Designing a minibinder for a Cytophagales plasmid stabilization protein

The target was a plasmid stabilization protein from Cytophagales, or possibly one domain of it: MKIQSHGSFERDLKKLPDAVLDEIEKIYVAIEEAQSLNDLTYSVRKMEGNKKLKAFRLRLGENSDYRIGFYLEGDTVVLSRILNRKDIYKKFPPKK

The starting binder had this sequence: NAFNDVVEYLLKLTGKKRIDDVTEEELEKYASEIMREMVKRGYPASNVDVVFLLLEERRERVAAQ

Computed backbone of the complex, before any changes:
Amino acid sequence: MKIQSHGSFERDLKKLPDAVLDEIEKIYVAIEEAQSLNDLTYSVRKMEGNKKLKAFRLRLGENSDYRIGFYLEGDTVVLSRILNRKDIYKKFPPKK
Amino acid sequence: NAFNDVVEYLLKLTGKKRIDDVTEEELEKYASEIMREMVKRGYPASNVDVVFLLLEERRERVAAQ
Repeated sequence: MKIQSHGSFERDLKKLPDAVLDEIEKIYVAIEEAQSLNDLTYSVRKMEGNKKLKAFRLRLGENSDYRIGFYLEGDTVVLSRILNRKDIYKKFPPKK
Repeated sequence: NAFNDVVEYLLKLTGKKRIDDVTEEELEKYASEIMREMVKRGYPASNVDVVFLLLEERRERVAAQ
């Protein structure tokens, strides 16, 4: 799939433990090679709210405390946030 | 995939055996050439941009050690 990132994702990356960054590299490859979200072996949950923008949370590993918040725009994955479980719950998707 | 292709091409251009041996200066030096080659191979430019983002972050952590 096509991949883009928001500046917020870039800022979040700077705060991660090194092991989490290594996992994000693996997830990037998995998303790029995937034809749809259904091809991913990671746990992905669709978030309710904005009907125009399909928002999702991806768990980095089976027992990981980290989540990627992203949007699916057509066949493009837009990486928005990478935060721990508590912070992603509060911050993604952003509330208006 | 674009991540492995960028790494492979960087190692070829720099003569290095491991991605962790590639410096931030080398990433910057070759960034435009690599982007042109990856787009030529059919990768979306935005995918390649995200690869550079991840590699730049990796370099910052290696340098901090």

All structures and effects described here are unverified predictions from a structural model, not measurements.

The first round swapped N to Y at position 47, in the binder's third helix, and Q to K at position 65, at its tip. N47 had hydrogen-bonded to the backbone of target M1 and I3, while Q65 had no lasting contact. Introduced together, the swaps were a large setback for predicted binding. Y47 reached target E32 but traded those bonds for one to the K2 backbone, and K65 paired with target D18. The lost backbone bonds were a likely cost.

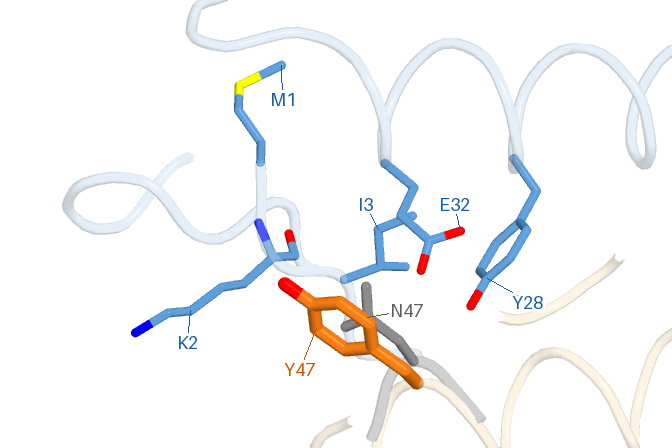
N to Y at position 47 near target M1, I3 and E32, with the old side chain gray, the new one orange and target residues blue. Here and below, any dashes link polar atoms that lie close in one sampled model; the description keeps to bonds found in a majority of the models.

Round two evaluated E to L at position 24, a second-helix site with no regular target contact. The result was predicted to be a far looser binder than the baseline, the best design so far. It could not be placed reliably on the target, which the contacts did not explain.

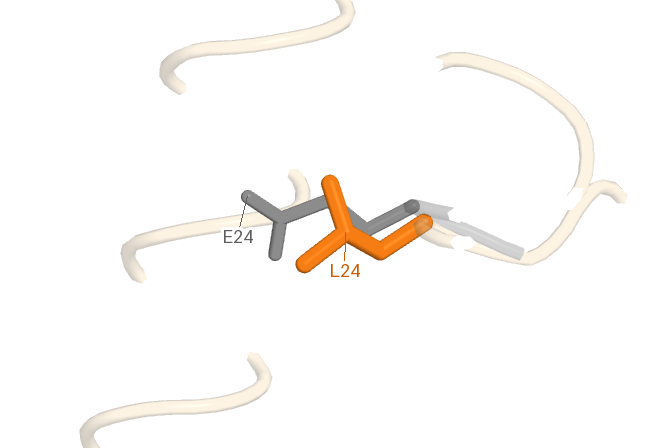
E to L at position 24, laid onto the earlier pose, with no target residue close enough to draw.

Round three combined N to R at position 47, replacing the partner of the target's M1 and I3 backbone, with Q to E at the free position 65. With both in place, the binder plausibly bound much worse in the model. No dependable complex emerged. Arginine may have been too long for the short backbone bonds, though its effect was not isolated.

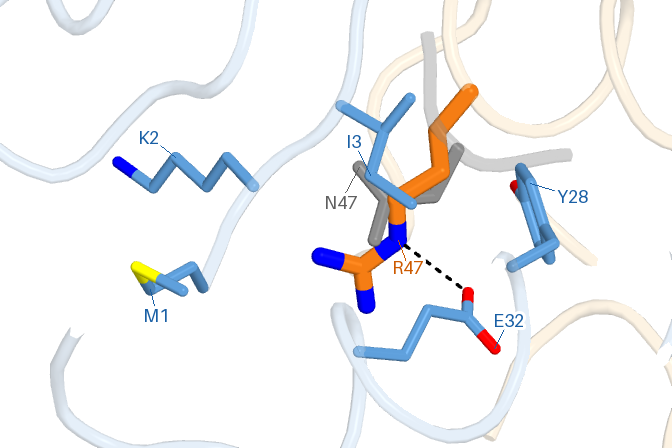
N to R at position 47, near target M1, K2, I3, Y28 and E32.

Round four swapped E to R at position 56, a third-helix residue that stayed clear of the target. The swap favored predicted binding and entered the baseline. R56 made no lasting contact either, so the contacts gave no reason for the gain.

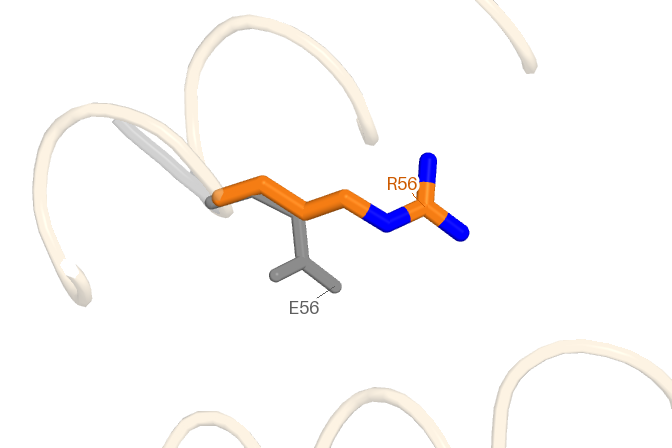
E to R at position 56, with no target residue close enough to draw.

Round five swapped Y to K at loop position 43 and E to D at position 57 in the third helix. Y43 had grazed target E32, while E57 had rested against target L13 and L21 and formed a salt bridge with K14. The variant was predicted to be far less able to bind. It sat in a different pose, with K43 pairing with target D18 and D57 meeting target Q4 and S5. These new polar contacts apparently could not replace the original fit.

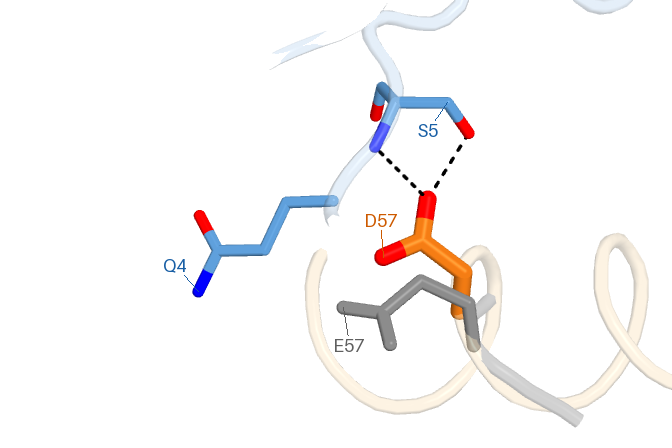
E to D at position 57 near target Q4 and S5, with the old binder laid onto the new pose.

Round six swapped K to S at position 12, an uninvolved first-helix site, and E to R at position 60, a third-helix salt-bridge partner of target K14. The modelled complex was tighter than the baseline's, and both swaps were kept. S12 stayed off the target, R60 put a like charge beside K14, and binder E57 also lost its bridge to that lysine. Binder N47 gained a backbone-to-backbone hydrogen bond with target I3. The charges did not explain the gain, but the K14 bridges seemed dispensable.

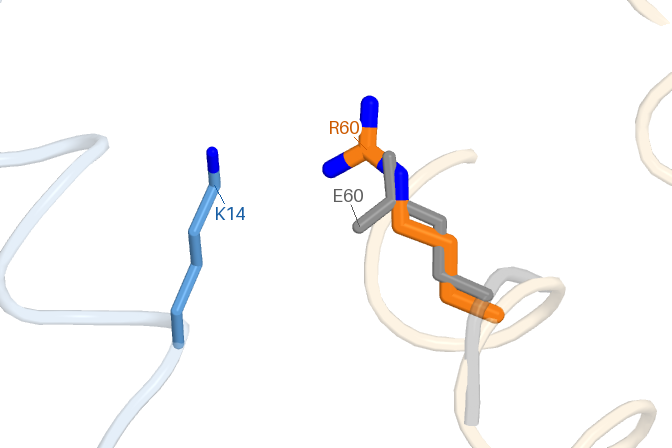
E to R at position 60, beside target K14.

Round seven tried E to D at position 57 alone, where the glutamate now lay against target K14 and L21. Introduced into this binder, it was a setback for predicted binding. D57 touched only target L13. With the charge unchanged, the loss probably came from the shorter reach.

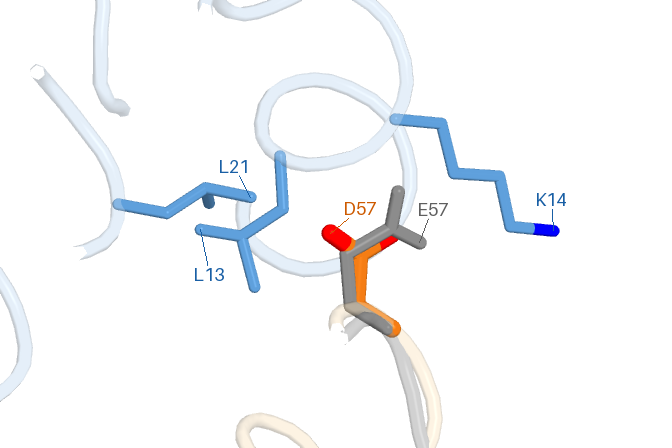
E to D at position 57, near target L13, K14 and L21.

Round eight evaluated V to E at position 50 and E to V at position 57. V50, in the third helix, had nestled against target I3, Q4 and Y28, and E57 against K14 and L21. The result was a looser predicted binder than the baseline. E50 added hydrogen bonds to target S5, but V57 reached only L13, and binder N47 and R61 lost some of their hold. A charge among nonpolar neighbors or another short residue at 57 could have been responsible.

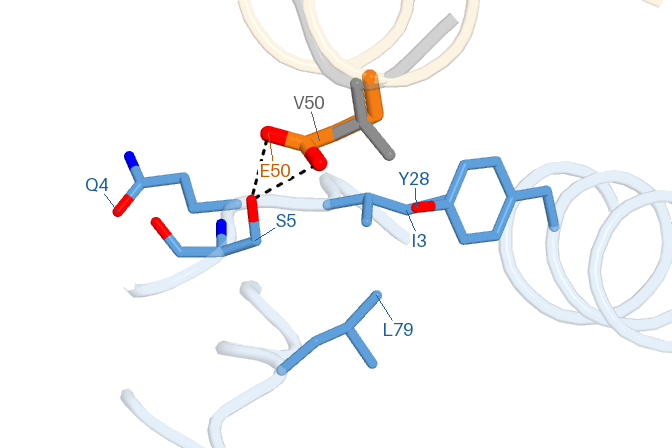
V to E at position 50, near target I3, Q4, S5, Y28 and L79.

Round nine swapped N to Y at position 4 in the first helix and R to L at position 59 in the third, neither of which had engaged the target. With these in place, the binder plausibly bound better in the model, and both joined the baseline. Y4 settled against target V29, while L59 remained uninvolved. Binder N1 moved its hydrogen bond from target E33 to the V29 backbone, and binder Y43 closed on target E32. Covering the nonpolar V29 may have helped, although neither swap was tested alone.

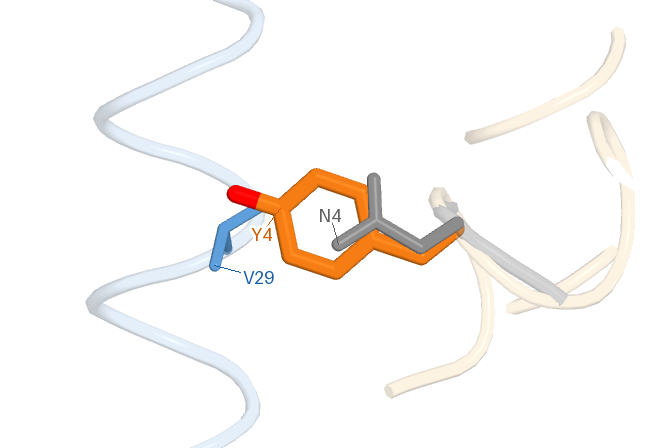
N to Y at position 4, beside target V29.

Round ten swapped Y to S at position 43, which leaned on target E32, and R to D at position 61. R61, late in the third helix, had bonded to the backbone of target L13 and L16, paired with D18 and touched L21. The pair strongly disfavored predicted binding, leaving no trustworthy pose. An aspartate facing target D18 may have been repelled, and the missing tyrosine ring may also have mattered.

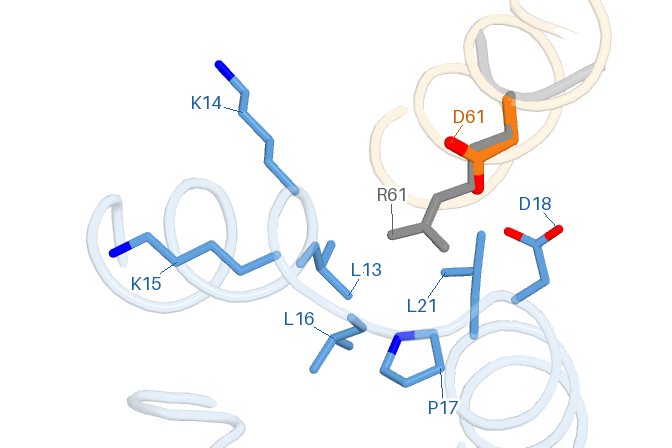
R to D at position 61, laid onto the earlier pose near target L13, L16, D18 and L21.

Round eleven swapped L to M at position 53, which lay against target E10 and L13, and R to T at position 61, the partner of target D18. The variant was predicted to be about as able to bind as the baseline and was not kept. M53 extended to target S5 and F9, T61 only brushed D18 and L21, and binder Q65 hydrogen-bonded to D18. Either those gains offset the missing arginine, or it mattered less than its contacts suggested.

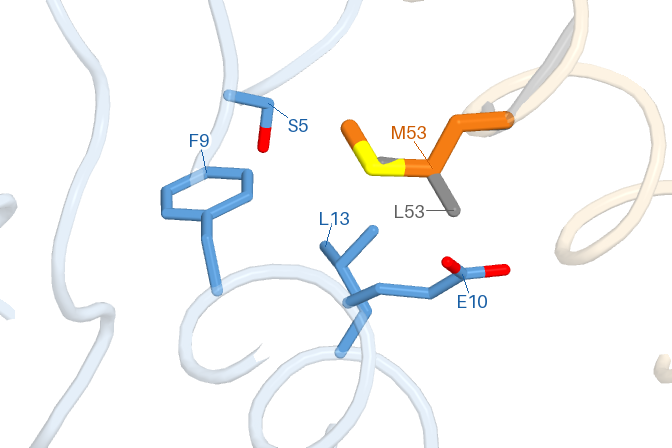
L to M at position 53, near target S5, F9, E10 and L13.

Round twelve swapped only N to I at position 47, the residue bonded to the backbone of target M1 and I3. The modelled complex was far less tight than the baseline's. I47 still touched target K2 and I3, but the bonds to M1 and I3 vanished, as did contacts from binder Y43 and P44. As tyrosine and arginine had hinted, this site seemed to need asparagine's compact amide.

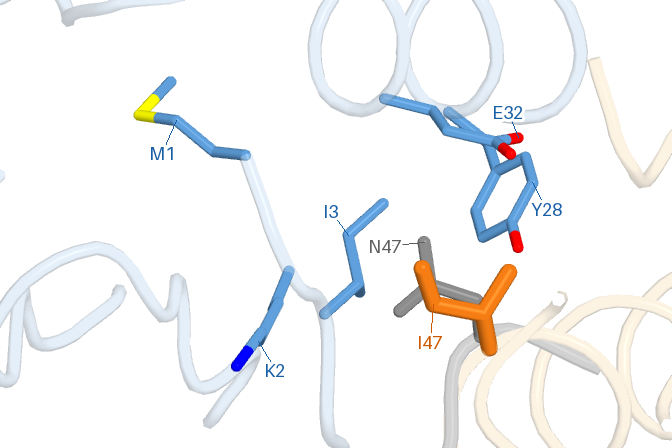
N to I at position 47, near target M1, K2, I3, Y28 and E32.

Round thirteen swapped V to Y at position 51, which sat against target Y28. Introduced into the third helix, it was a large setback for predicted binding. Y51 gained a hydrogen bond to target E32, but binder F3 lost target Y28 and binder Y43 lost E32. The bigger ring probably crowded out its neighbors.

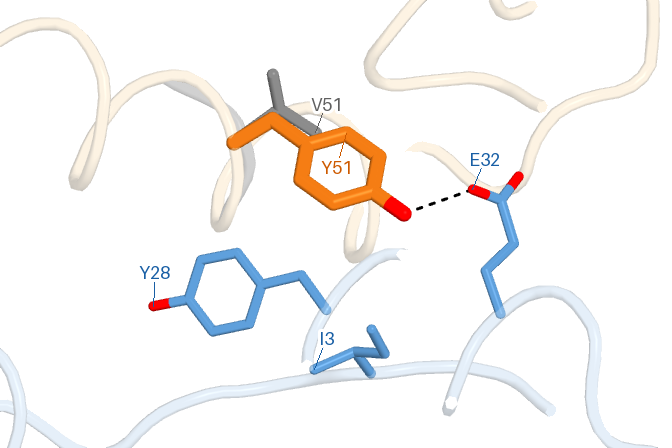
V to Y at position 51, near target I3, Y28 and E32.

Round fourteen evaluated P to I at position 44, a loop residue touching target K2, and E to K at position 57, which contacted target L13, K14 and L21. The result was a much looser predicted binder. I44 shifted to target Q4 and binder S46 to target S5, while K57 bonded to the K14 backbone and lost L13. Removing the rigid proline may have let the loop slip, or the lysine may have suited its positive surroundings poorly.

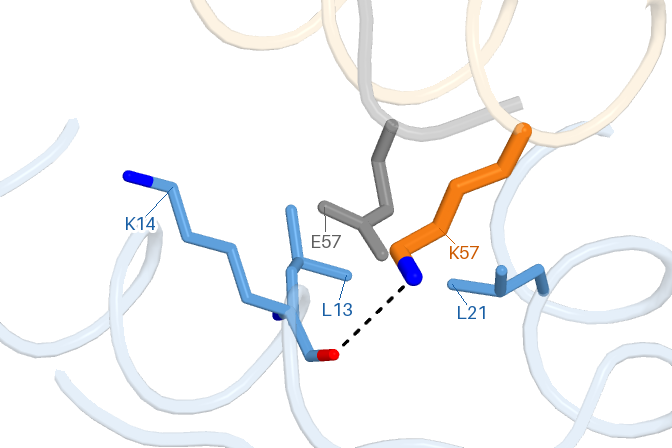
E to K at position 57, near target L13, K14 and L21.

Round fifteen swapped F to E at position 3 and S to Q at position 46. F3, in the first helix, had covered target E25, Y28 and V29, and S46 had hydrogen-bonded to the target's I3 backbone. With both in place, the binder plausibly bound far worse in the model. E3 gave up the ring's contacts and brought a negative charge near target E25, while Q46 lost the backbone bond. Both were likely liabilities.

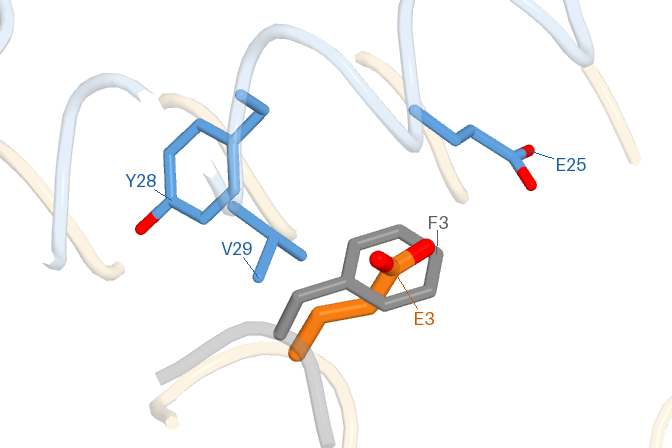
F to E at position 3, near target E25, Y28 and V29.

Round sixteen swapped V to F at position 50, which touched target I3, Q4 and Y28, and L to W at position 54, which touched target L13 and Y28. These swaps within the binding helix strongly disfavored predicted binding. F50 reached target F9, I24 and L79, and W54 moved to L21, I24 and E25, but binder N1, F3 and Y4 lost contacts with target V29. The added bulk probably pushed the first helix away.

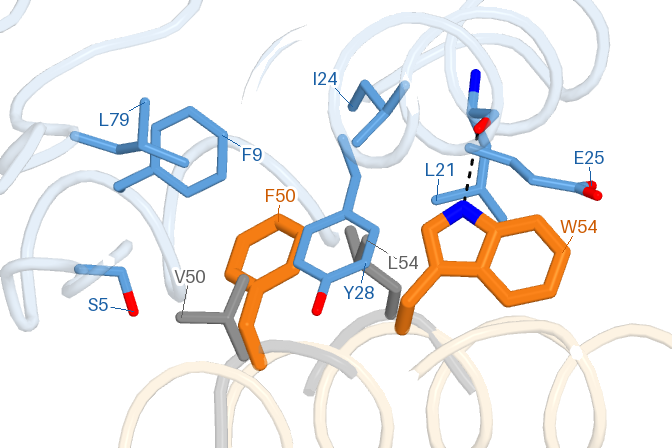
V to F at position 50 and L to W at position 54, near target F9, L21, I24, E25, Y28 and L79.

The best design, predicted with confidence and expected to bind far better than the start, came from round nine. It carried Y4, S12, R56, L59 and R60: NAFYDVVEYLLSLTGKKRIDDVTEEELEKYASEIMREMVKRGYPASNVDVVFLLLRERLRRVAAQ

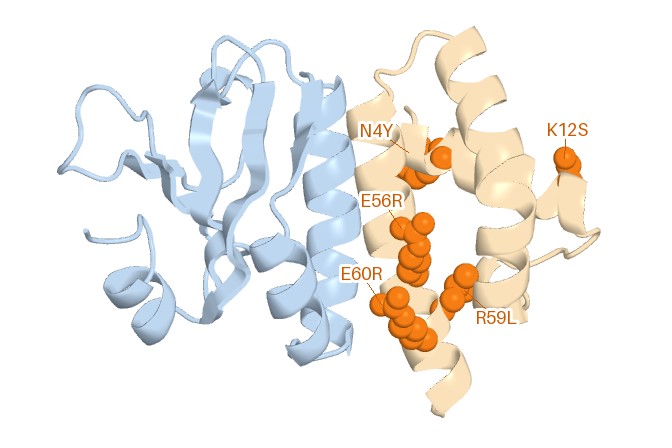
The final complex, with the target pale blue, the binder pale orange and the changed side chains as orange spheres.

The predictions favored a binder that gripped the backbone of the target's first residues with small polar side chains, above all N47 and probably S46, following P44 in the loop. They favored modest aliphatic residues at binder positions 50, 51, 53 and 54 against target I3, L13 and Y28, and aromatic rings at binder positions 3 and 4 over target V29, with Y43 beside target E32. Binder position 57 did best with glutamate. Arginine at 61 suited target D18, although threonine was tolerated alongside M53, and salt bridges to target K14 appeared optional. The changes to avoid were replacing N47, shortening residue 57, losing binder E24 to leucine, crowding target Y28 with large rings from the third helix and, less certainly, placing acids opposite target E25 or D18.